Mutating a minibinder against a putative transcriptional regulator

An aspartate stood out at the binding site on this putative transcriptional regulator from Desulfitobacteriaceae: it lay beside a hydrophobic patch, ringed by aromatic and basic side chains of an 87-residue minibinder. All structures and binding outcomes here were predicted by computation, and none was measured.

Target sequence: MLIEIDMHSSIPIYKQLKTAIVSGILSGELHEGDNLPSIRQLASDLGINLHTVRKVYEMLCDEGYIKIHRSKGAEICSPPKLNKEDLSVFEKLLLPIVIELRARDIGEERFAALMKDLWEKSIEGGNHHE

Starting binder sequence: MMSRRAFLAVLRFLLNDPNIPPEAKEQIARIYERQRALMEELGIELEPDEEDEATAERFYERWRRRDPSYILKILRLMERLHRLAAQ

Predicted complex (target, then binder):
């Protein structure tokens, strides 16, 4: 009876939705110049709280993935270029994960293999070739 | 957000809808198979209960009247959400 409770404690829905949209951009399913649905339409179609979708759209806009237009909503932009400050933020997010993996004795070779696997999964847009 | 079982049921409803173009059904069928495979990998029962079925019917009735290209975008996004949650 443990699995369903633990499943809900994983990654917050807004982070999942943001990652799903960014993944769609990476895979080419969402093109530069395409419009995302309105906040209300997407919330309705996904069955997700309106506030959650609004939060994700604001984050994507702040990060340069979309532009928000007055009349309709969000237009997909070119992916932002990675600068040194951006990379430092990602390093801080990853460090706690790496510490836990090392504490569980992952070892460098298995860690490198994990990173390669994740890299390949990200390019596939969630459809993995294994 | 609808459950994985409800989502699988919506996909089945769309595949059985005669007004959905064959090209869209090919894409929907691929999403269906990937979703089914994920649920089997996670040990999740495929058959919906009454609540999941009712949810699936509500979303199906709304989606089936929309442009097929829009439907596919929403379905792919939902699939990604379920896969990300699986970690």
């Amino acid at each position: 009876m443990l699995i369903e409770i633990d499943m809900h404690s994983s990654i917050p829905i807004y982070k999942q939705l943001k990652t799903a949209i960014v993944s769609g951009i990476l895979s080419g399913e969402l093109h530069e110049g395409d419009n995302l649905p309105s906040i209300r339409q997407l919330a309705s179609d996904l069955g997700i709280n309106l506030h959650t979708v609004r939060k994700v759209y604001e984050m994507l806009c702040d990060e340069g993935y979309i532009k928000i237009h007055r009349s309709k909503g969000a237009e997909i932009c070119s992916p932002p270029k990675l600068n040194k400050e951006d990379l430092s933020v990602f390093e801080k997010l990853l460090l706690p994960i790496v510490i836990e993996l090392r504490a569980r004795d992952i070892g460098e070779e298995r860690f490198a293999a994990l990173m390669k696997d994740l890299w390949e999964k990200s390019i596939e847009g969630g459809n993995h070739h294994e | 957000m609808m459950s994985r079982r409800a989502f699988l049921a919506v996909l089945r409803f769309l595949l059985n809808d005669p007004n959905i173009p064959p090209e869209a059904k090919e894409q929907i069928a691929r999403i269906y198979e990937r979703q089914r495979a994920l649920m089997e990998e996670l040990g999740i029962e495929l058959e919906p209960d009454e609540e999941d079925e009712a949810t699936a019917e509500r979303f199906y009735e709304r989606w089936r009247r929309r442009d097929p290209s829009y439907i596919l975008k929403i379905l792919r996004l939902m699939e990604r959400l379920h896969r990300l949650a699986a970690q």

The aspartate, target Asp45, formed salt bridges with binder Arg62 and Arg66 and a hydrogen bond with binder Tyr70. The binder's fourth helix laid Leu77, Leu81 and Leu84 across a patch that included target Leu17, Ala20 and Leu46, while binder Arg80 paired with target Glu29. Each variant was made from the best design so far.

1. Ala6Val changed a residue in the binder's first helix that had no steady target contact. The prediction was a probable wash, and the mutation was not kept. Val6 also stayed clear of the target, which may explain the indifference, although the pose shifted: binder Arg34 met target His128, and binder Arg80 lost its hydrogen bond to target Ser23.

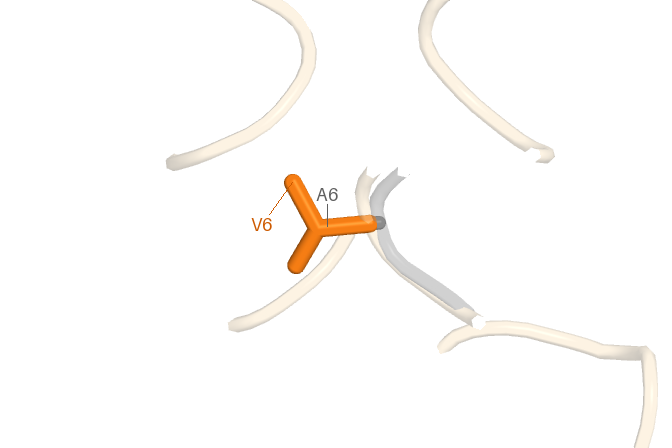
Ala6Val, with the old side chain gray and the new one orange; target residues, blue in close-ups, are too distant to appear here. These views use one predicted model apiece and draw its polar contacts as dashes; the description keeps to bonds found in a majority of the models.

2. Lys73Arg + Ile74Lys altered helix 4, where Lys73 grazed target Asp34 and Ile74 rested against target Asp45. The predicted effect on binding, judged against the best design so far, was a reduction. No reliable pose emerged. A lysine at position 74 may have been costly to bury even near an acid, but neither mutation was tested alone.

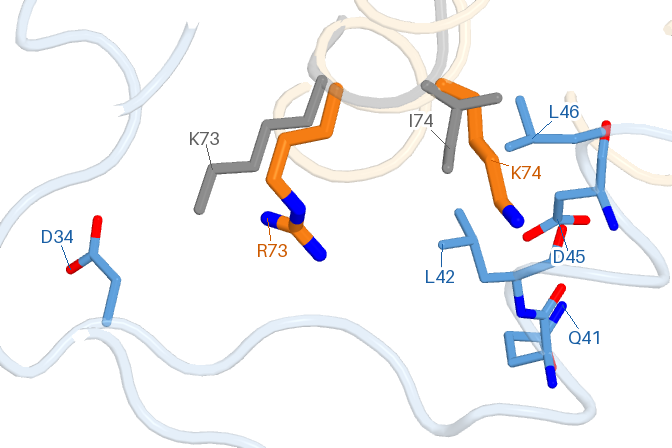
Lys73Arg + Ile74Lys laid onto the earlier pose, with target Asp34, Gln41, Leu42, Asp45 and Leu46.

3. Leu77Val shortened a helix 4 residue that touched target Leu17, Ala20, Ile21, Leu42 and Leu46. The best design so far was expected to remain the better binder. The variant could not be placed with confidence. Valine has less reach than leucine and suits a helix less well, so it probably left the hydrophobic patch underfilled.

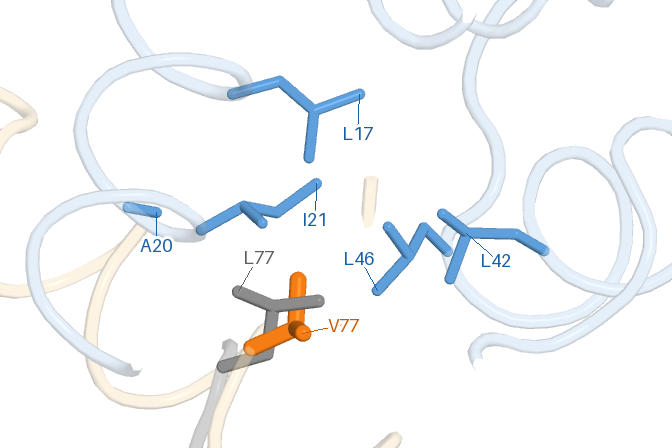
Leu77Val among target Leu17, Ala20, Ile21, Leu42 and Leu46.

4. Tyr70Asn + Arg80Met replaced two helix 4 residues. Tyr70 had touched target Pro37 and hydrogen-bonded to Asp45; Arg80 had engaged target Ala20, Ser23, Ser27 and Glu29. The pair yielded a binder predicted to be about equivalent, and was not kept. Asn70 made no steady contact, Met80 retained only target Ala20, and binder Lys73 settled against target Asp34. The contacts did not explain why the losses cost so little.

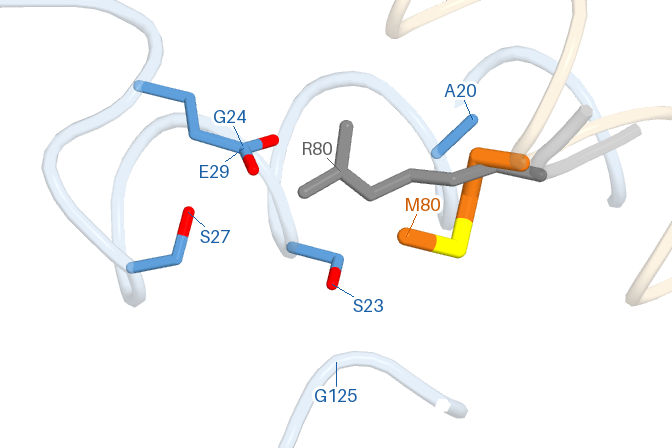
Arg80Met with target Ala20, Ser23, Gly24, Ser27 and Glu29.

5. Phe59Tyr + Arg83Pro changed a helix 3 ring that lay against target Asp45 and a helix 4 arginine with no steady partner. The computed verdict was probable impairment. The complex had no dependable pose. Proline lacks the backbone amide hydrogen a helix relies on and may have distorted helix 4, though the tyrosine could also have contributed.

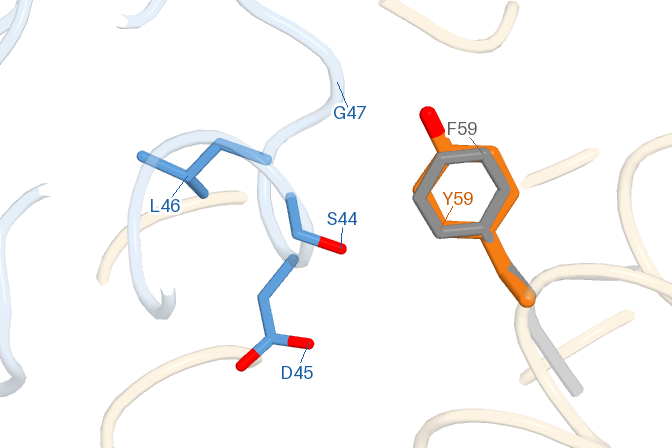
Phe59Tyr beside target Ser44, Asp45, Leu46 and Gly47.

6. Trp63Phe + Leu81Phe altered the helix 3 tryptophan touching target Asp45 and the helix 4 leucine touching target Gln16, Leu17, Ala20 and Leu46. The modelled effect was a reduction in binding. The variant's placement was uncertain. A rigid ring may have crowded the leucine's seat, or the smaller ring at position 63 may have covered too little.

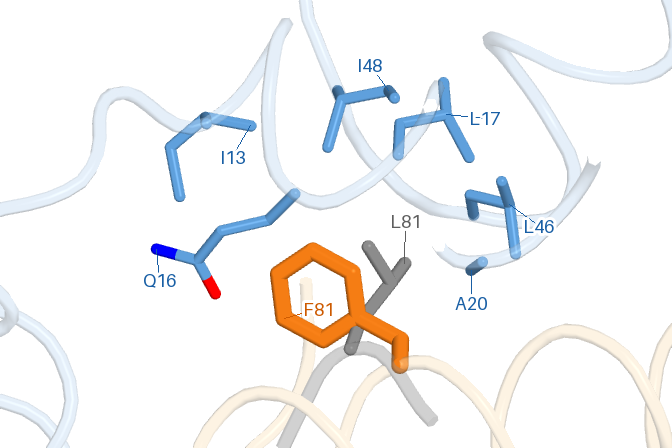
Leu81Phe with target Ile13, Gln16, Leu17, Ala20, Leu46 and Ile48.

7. Tyr70Arg removed the ring that lay on target Pro37 and hydrogen-bonded to target Asp45. The prediction left the best design so far as the better binder. No trustworthy pose was found. Since asparagine had been tolerated here in variant 4, losing the ring was probably not the whole cause; a long cation near binder Arg62 and Arg66 may itself have been unfavorable.

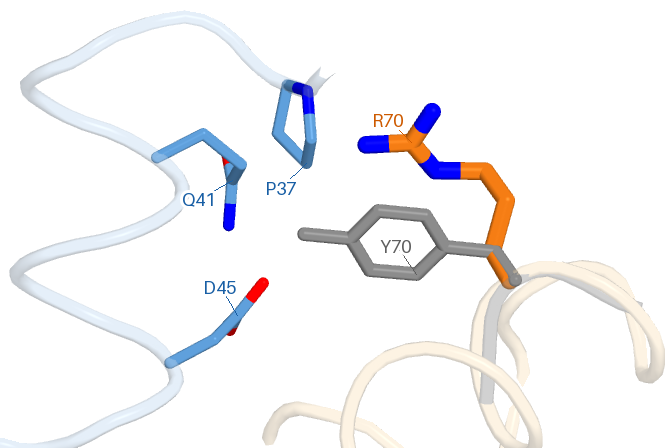
Tyr70Arg laid onto the earlier pose, with target Pro37, Gln41 and Asp45.

8. Arg34Val + Tyr70Val changed a helix 2 residue without steady target contact, along with the tyrosine on target Pro37 and Asp45. Together they yielded a looser predicted binder. Its position on the target was unresolved. Valine branches close to the backbone and may have unsettled either helix, and it offered target Asp45 no hydrogen bond.

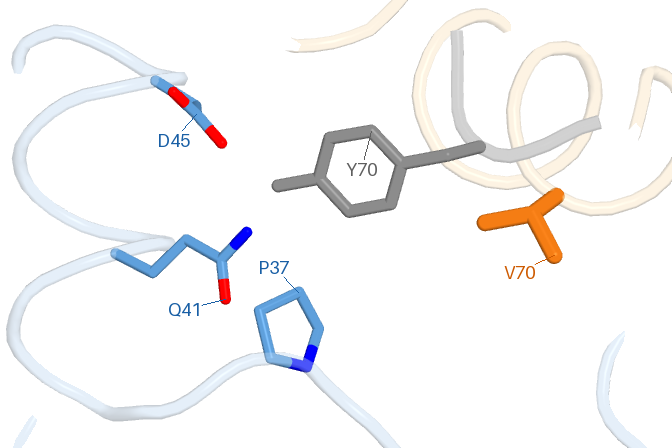
Tyr70Val near target Pro37, Gln41 and Asp45.

9. Phe59Gln + Lys73Ile replaced the ring against target Asp45 and the lysine that brushed target Asp34. The prediction was a large improvement, and both mutations were carried forward. Gln59 hydrogen-bonded to target Asp45, while Ile73 nestled against target Leu30 and Pro37. Target Glu29 gained a salt bridge from binder Arg34 and a hydrogen bond to its backbone from binder Arg76, although binder Arg66 lost its bridge to target Asp45. Each new side chain plausibly suited its surroundings, an amide beside an acid and a hydrocarbon on a nonpolar surface, but the credit could not be divided.

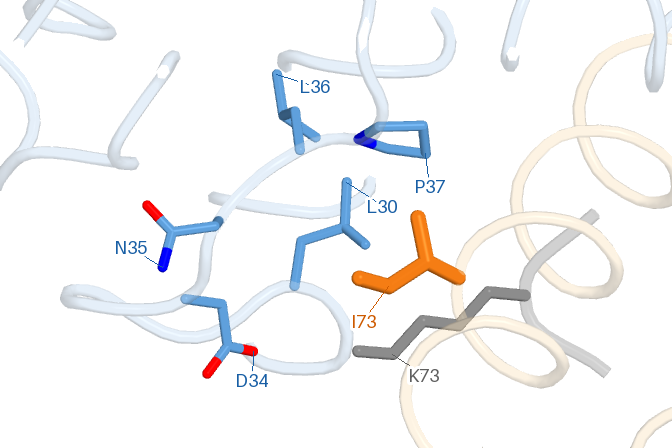
Lys73Ile with target Leu30, Asp34, Asn35, Leu36 and Pro37.

10. Arg66Pro + Tyr70Val changed a loop residue that skimmed target Gln41 and the tyrosine now touching target Pro37, Gln41 and Asp45. Judged against the new best design so far, the predicted effect was reduced binding. The pose shifted, Pro66 made no steady contact, and Val70 reached only target Pro37. Lost coverage of target Asp45 or a stiffened loop could have been responsible.

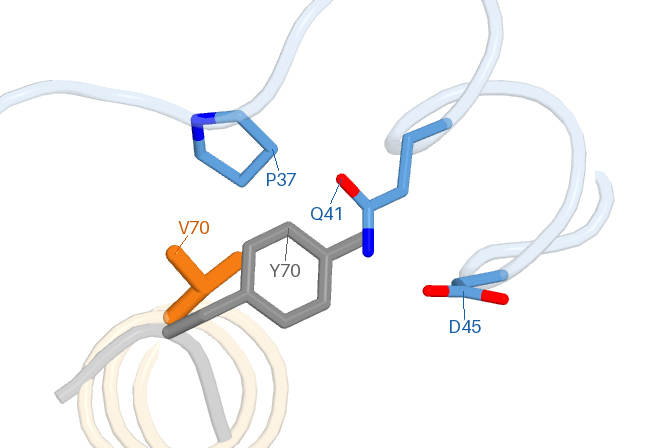
Tyr70Val alongside target Pro37, Gln41 and Asp45.

11. Tyr70His + Ile74Phe altered successive turns of helix 4, where both old residues touched target Asp45. The best design so far was predicted to remain the better binder by far. No convincing pose formed. Phenylalanine may have been too bulky at position 74, and histidine may not have reproduced the tyrosine's hydrogen bond.

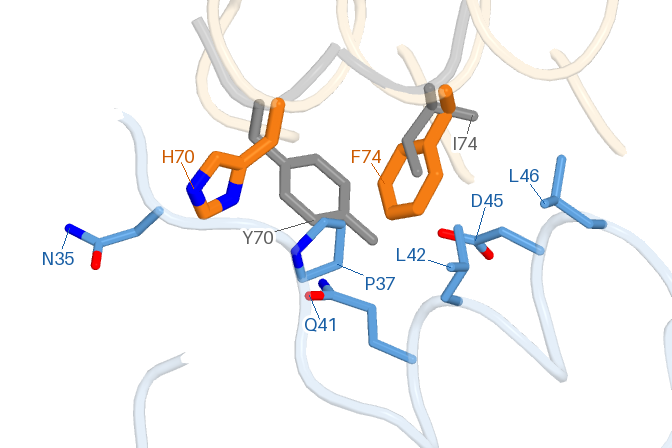
Tyr70His + Ile74Phe with target Asn35, Pro37, Gln41, Leu42, Asp45 and Leu46.

12. Leu81Lys replaced the helix 4 leucine seated on target Gln16, Leu17, Ala20 and Leu46. It yielded a far looser binder in the prediction. The variant found no reliable placement, most likely because a charged amine would have to shed water to sit on this largely nonpolar surface.

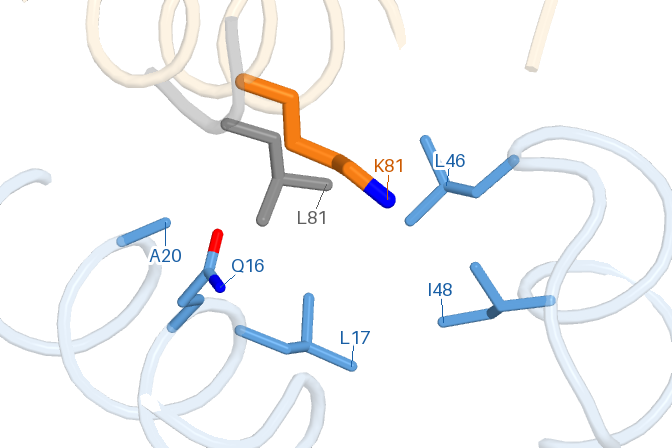
Leu81Lys among target Gln16, Leu17, Ala20, Leu46 and Ile48.

13. Met1Leu + Arg83Trp changed the binder's first residue, whose backbone hydrogen-bonded to that of target Gly47, and an arginine just within reach of target Gly125 and Gly126. The computed result was probable impairment. Leu1 kept the backbone bond, Trp83 leaned on target Lys121 and Gly125, and binder Gln87 hydrogen-bonded to that lysine. Binder Arg76 lost its bond to target Glu29, however, and the added peripheral contacts apparently did not compensate.

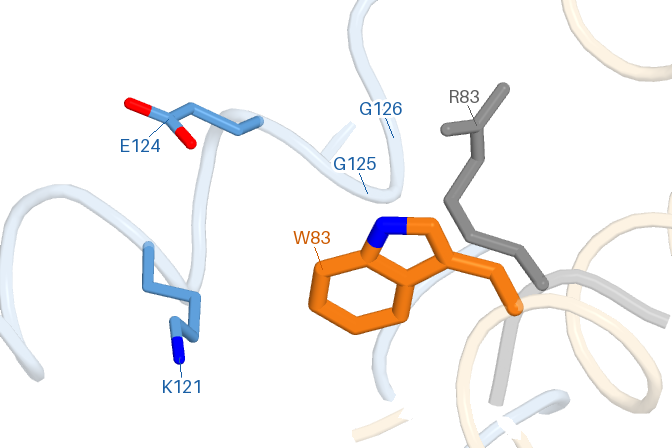
Arg83Trp with target Lys121, Glu124, Gly125 and Gly126.

14. Tyr70Trp enlarged the ring that covered target Pro37, Gln41 and Asp45. The predicted effect on binding was a large reduction. Trp70 still touched target Pro37 and Gln41 but lost both packing and hydrogen bonding with Asp45, and binder Ile73 came off target Pro37. The larger ring probably disturbed its neighbor as well as giving up the hydroxyl.

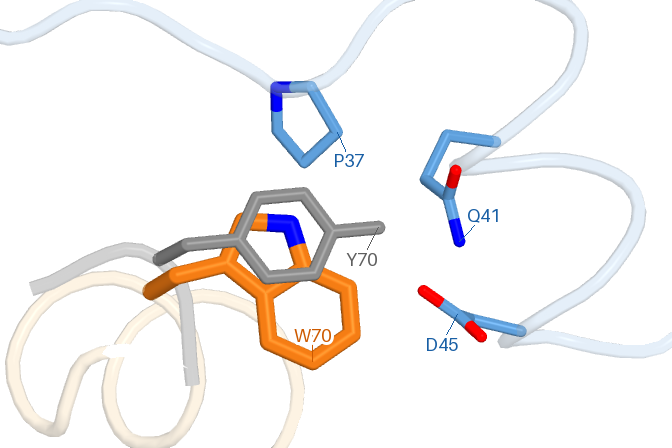
Tyr70Trp beside target Pro37, Gln41 and Asp45.

15. Ile74Met + Leu84Phe changed the isoleucine against target Asp45 and the helix 4 leucine on target Gln16, Thr19 and Ala20. The best design so far was expected to bind far better than this variant. Met74 reached target Pro37, Leu42, Asp45 and Leu46, Phe84 traded target Gln16 for Ser23, and binder Tyr70 no longer packed against target Asp45. Despite their wider reach, the larger side chains may have kept the helix from seating closely.

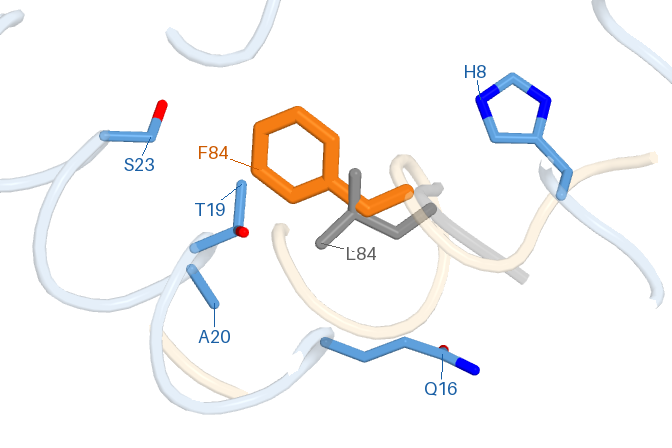
Leu84Phe with target His8, Gln16, Thr19, Ala20 and Ser23.

16. Leu77Glu + Leu84Arg replaced one leucine then touching target Ala20 and Ile21 and another touching target Gln16, Thr19 and Ala20. The pair yielded a much looser predicted binder. No pose could be assigned confidently. Charges on the hydrophobic face of helix 4 were the likely trouble, consistent with Leu81Lys.

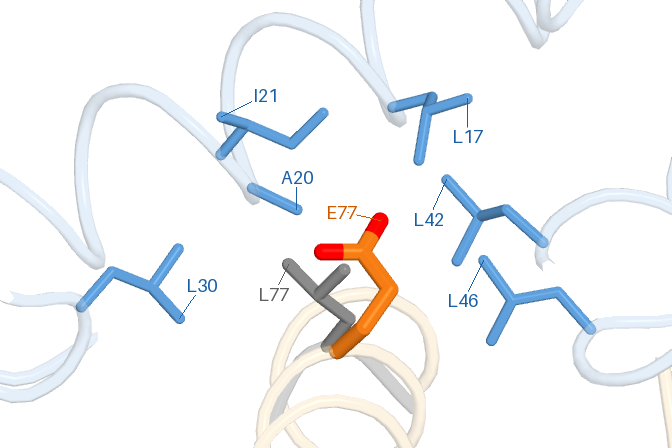
Leu77Glu laid onto the earlier pose, with target Leu17, Ala20, Ile21, Leu30, Leu42 and Leu46.

17. Arg34Gly removed the helix 2 side chain that had formed a salt bridge with target Glu29 since variant 9. The prediction was probable impairment. Gly34 had no steady target contact, and the other contacts held. The missing charge pair was the simplest explanation, although glycine may also have loosened the helix.

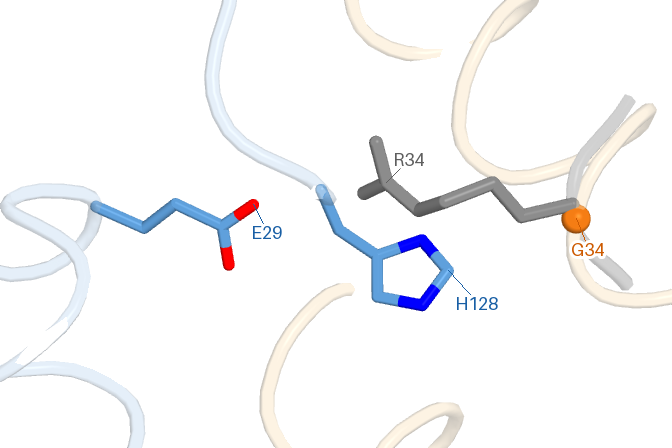
Arg34Gly with target Glu29 and His128.

18. Met2Pro + Arg4Met altered the binder's opening loop and first helix, where neither residue steadily touched the target. The computed effect on binding was a reduction. The new residues made no lasting contact either. Binder Met1 gained a backbone hydrogen bond with target Leu46, and binder Arg62 lost its bond to target Ser44. The cause was presumably indirect, and the contacts did not settle it.

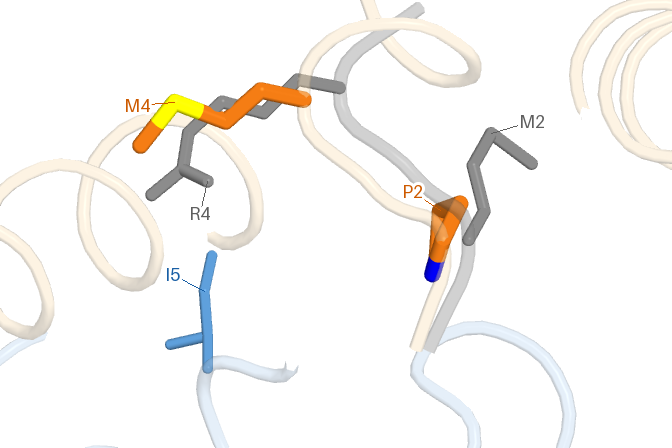
Met2Pro + Arg4Met near target Ile5.

19. Arg76Phe replaced a helix 4 arginine that lay against target Glu29 and hydrogen-bonded to its backbone. The variant was predicted to outperform the best design so far as a binder, and the mutation was carried forward. Phe76 covered target Gly24, Glu29 and Leu30, and binder Leu77 regained target Leu46, while binder Arg80 lost its hydrogen bonds to target Ser23 and Ser27. The ring probably extended the nonpolar contact beside binder Ile73 enough to outweigh those polar losses.

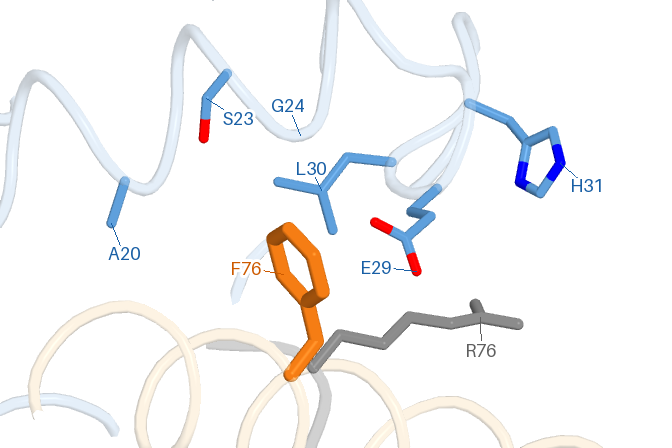
Arg76Phe with target Ala20, Ser23, Gly24, Glu29, Leu30 and His31.

The best design overall carried Phe59Gln + Lys73Ile + Arg76Phe. It was predicted to bind far better than the starting design, with a confidently modelled interface.

Final binder sequence: MMSRRAFLAVLRFLLNDPNIPPEAKEQIARIYERQRALMEELGIELEPDEEDEATAERQYERWRRRDPSYILIILFLMERLHRLAAQ

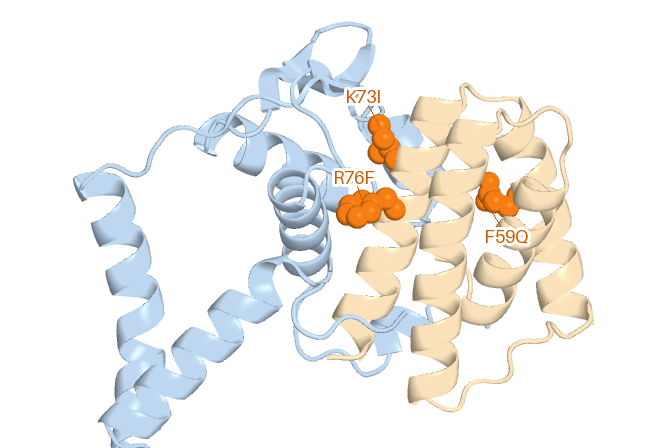
The whole final complex, with the target pale blue, the binder pale orange and the side chains that differ from the start as orange spheres.

For this target, the predictions favored a helix with a continuous, closely fitted hydrophobic face. Binder Leu77, Leu81 and Leu84 covered the patch around target Leu17, Ala20 and Leu46, and binder Ile73 and Phe76 extended that face to target Leu30. Only Phe76 showed its benefit alone. Ile73 arrived with Gln59, whose hydrogen bond to target Asp45 was not among the final design's steady contacts.

Around that face, the predictions favored polar partners for the target's acids. Binder Arg62, Trp63 and Tyr70 served target Asp45, with binder Ile74 packed alongside, and binder Arg34 and Arg80 paired with target Glu29. No replacement bettered tyrosine at position 70, although Tyr70Asn + Arg80Met roughly matched the starting design.

The predictions disfavored shortening binder Leu77, charging the leucine face, stripping the side chain from Arg34, and placing arginine or tryptophan at position 70. Larger side chains at binder positions 74, 81 and 84 and new prolines also fared poorly, though always in company with another mutation. Fit appeared to matter more than added contacts.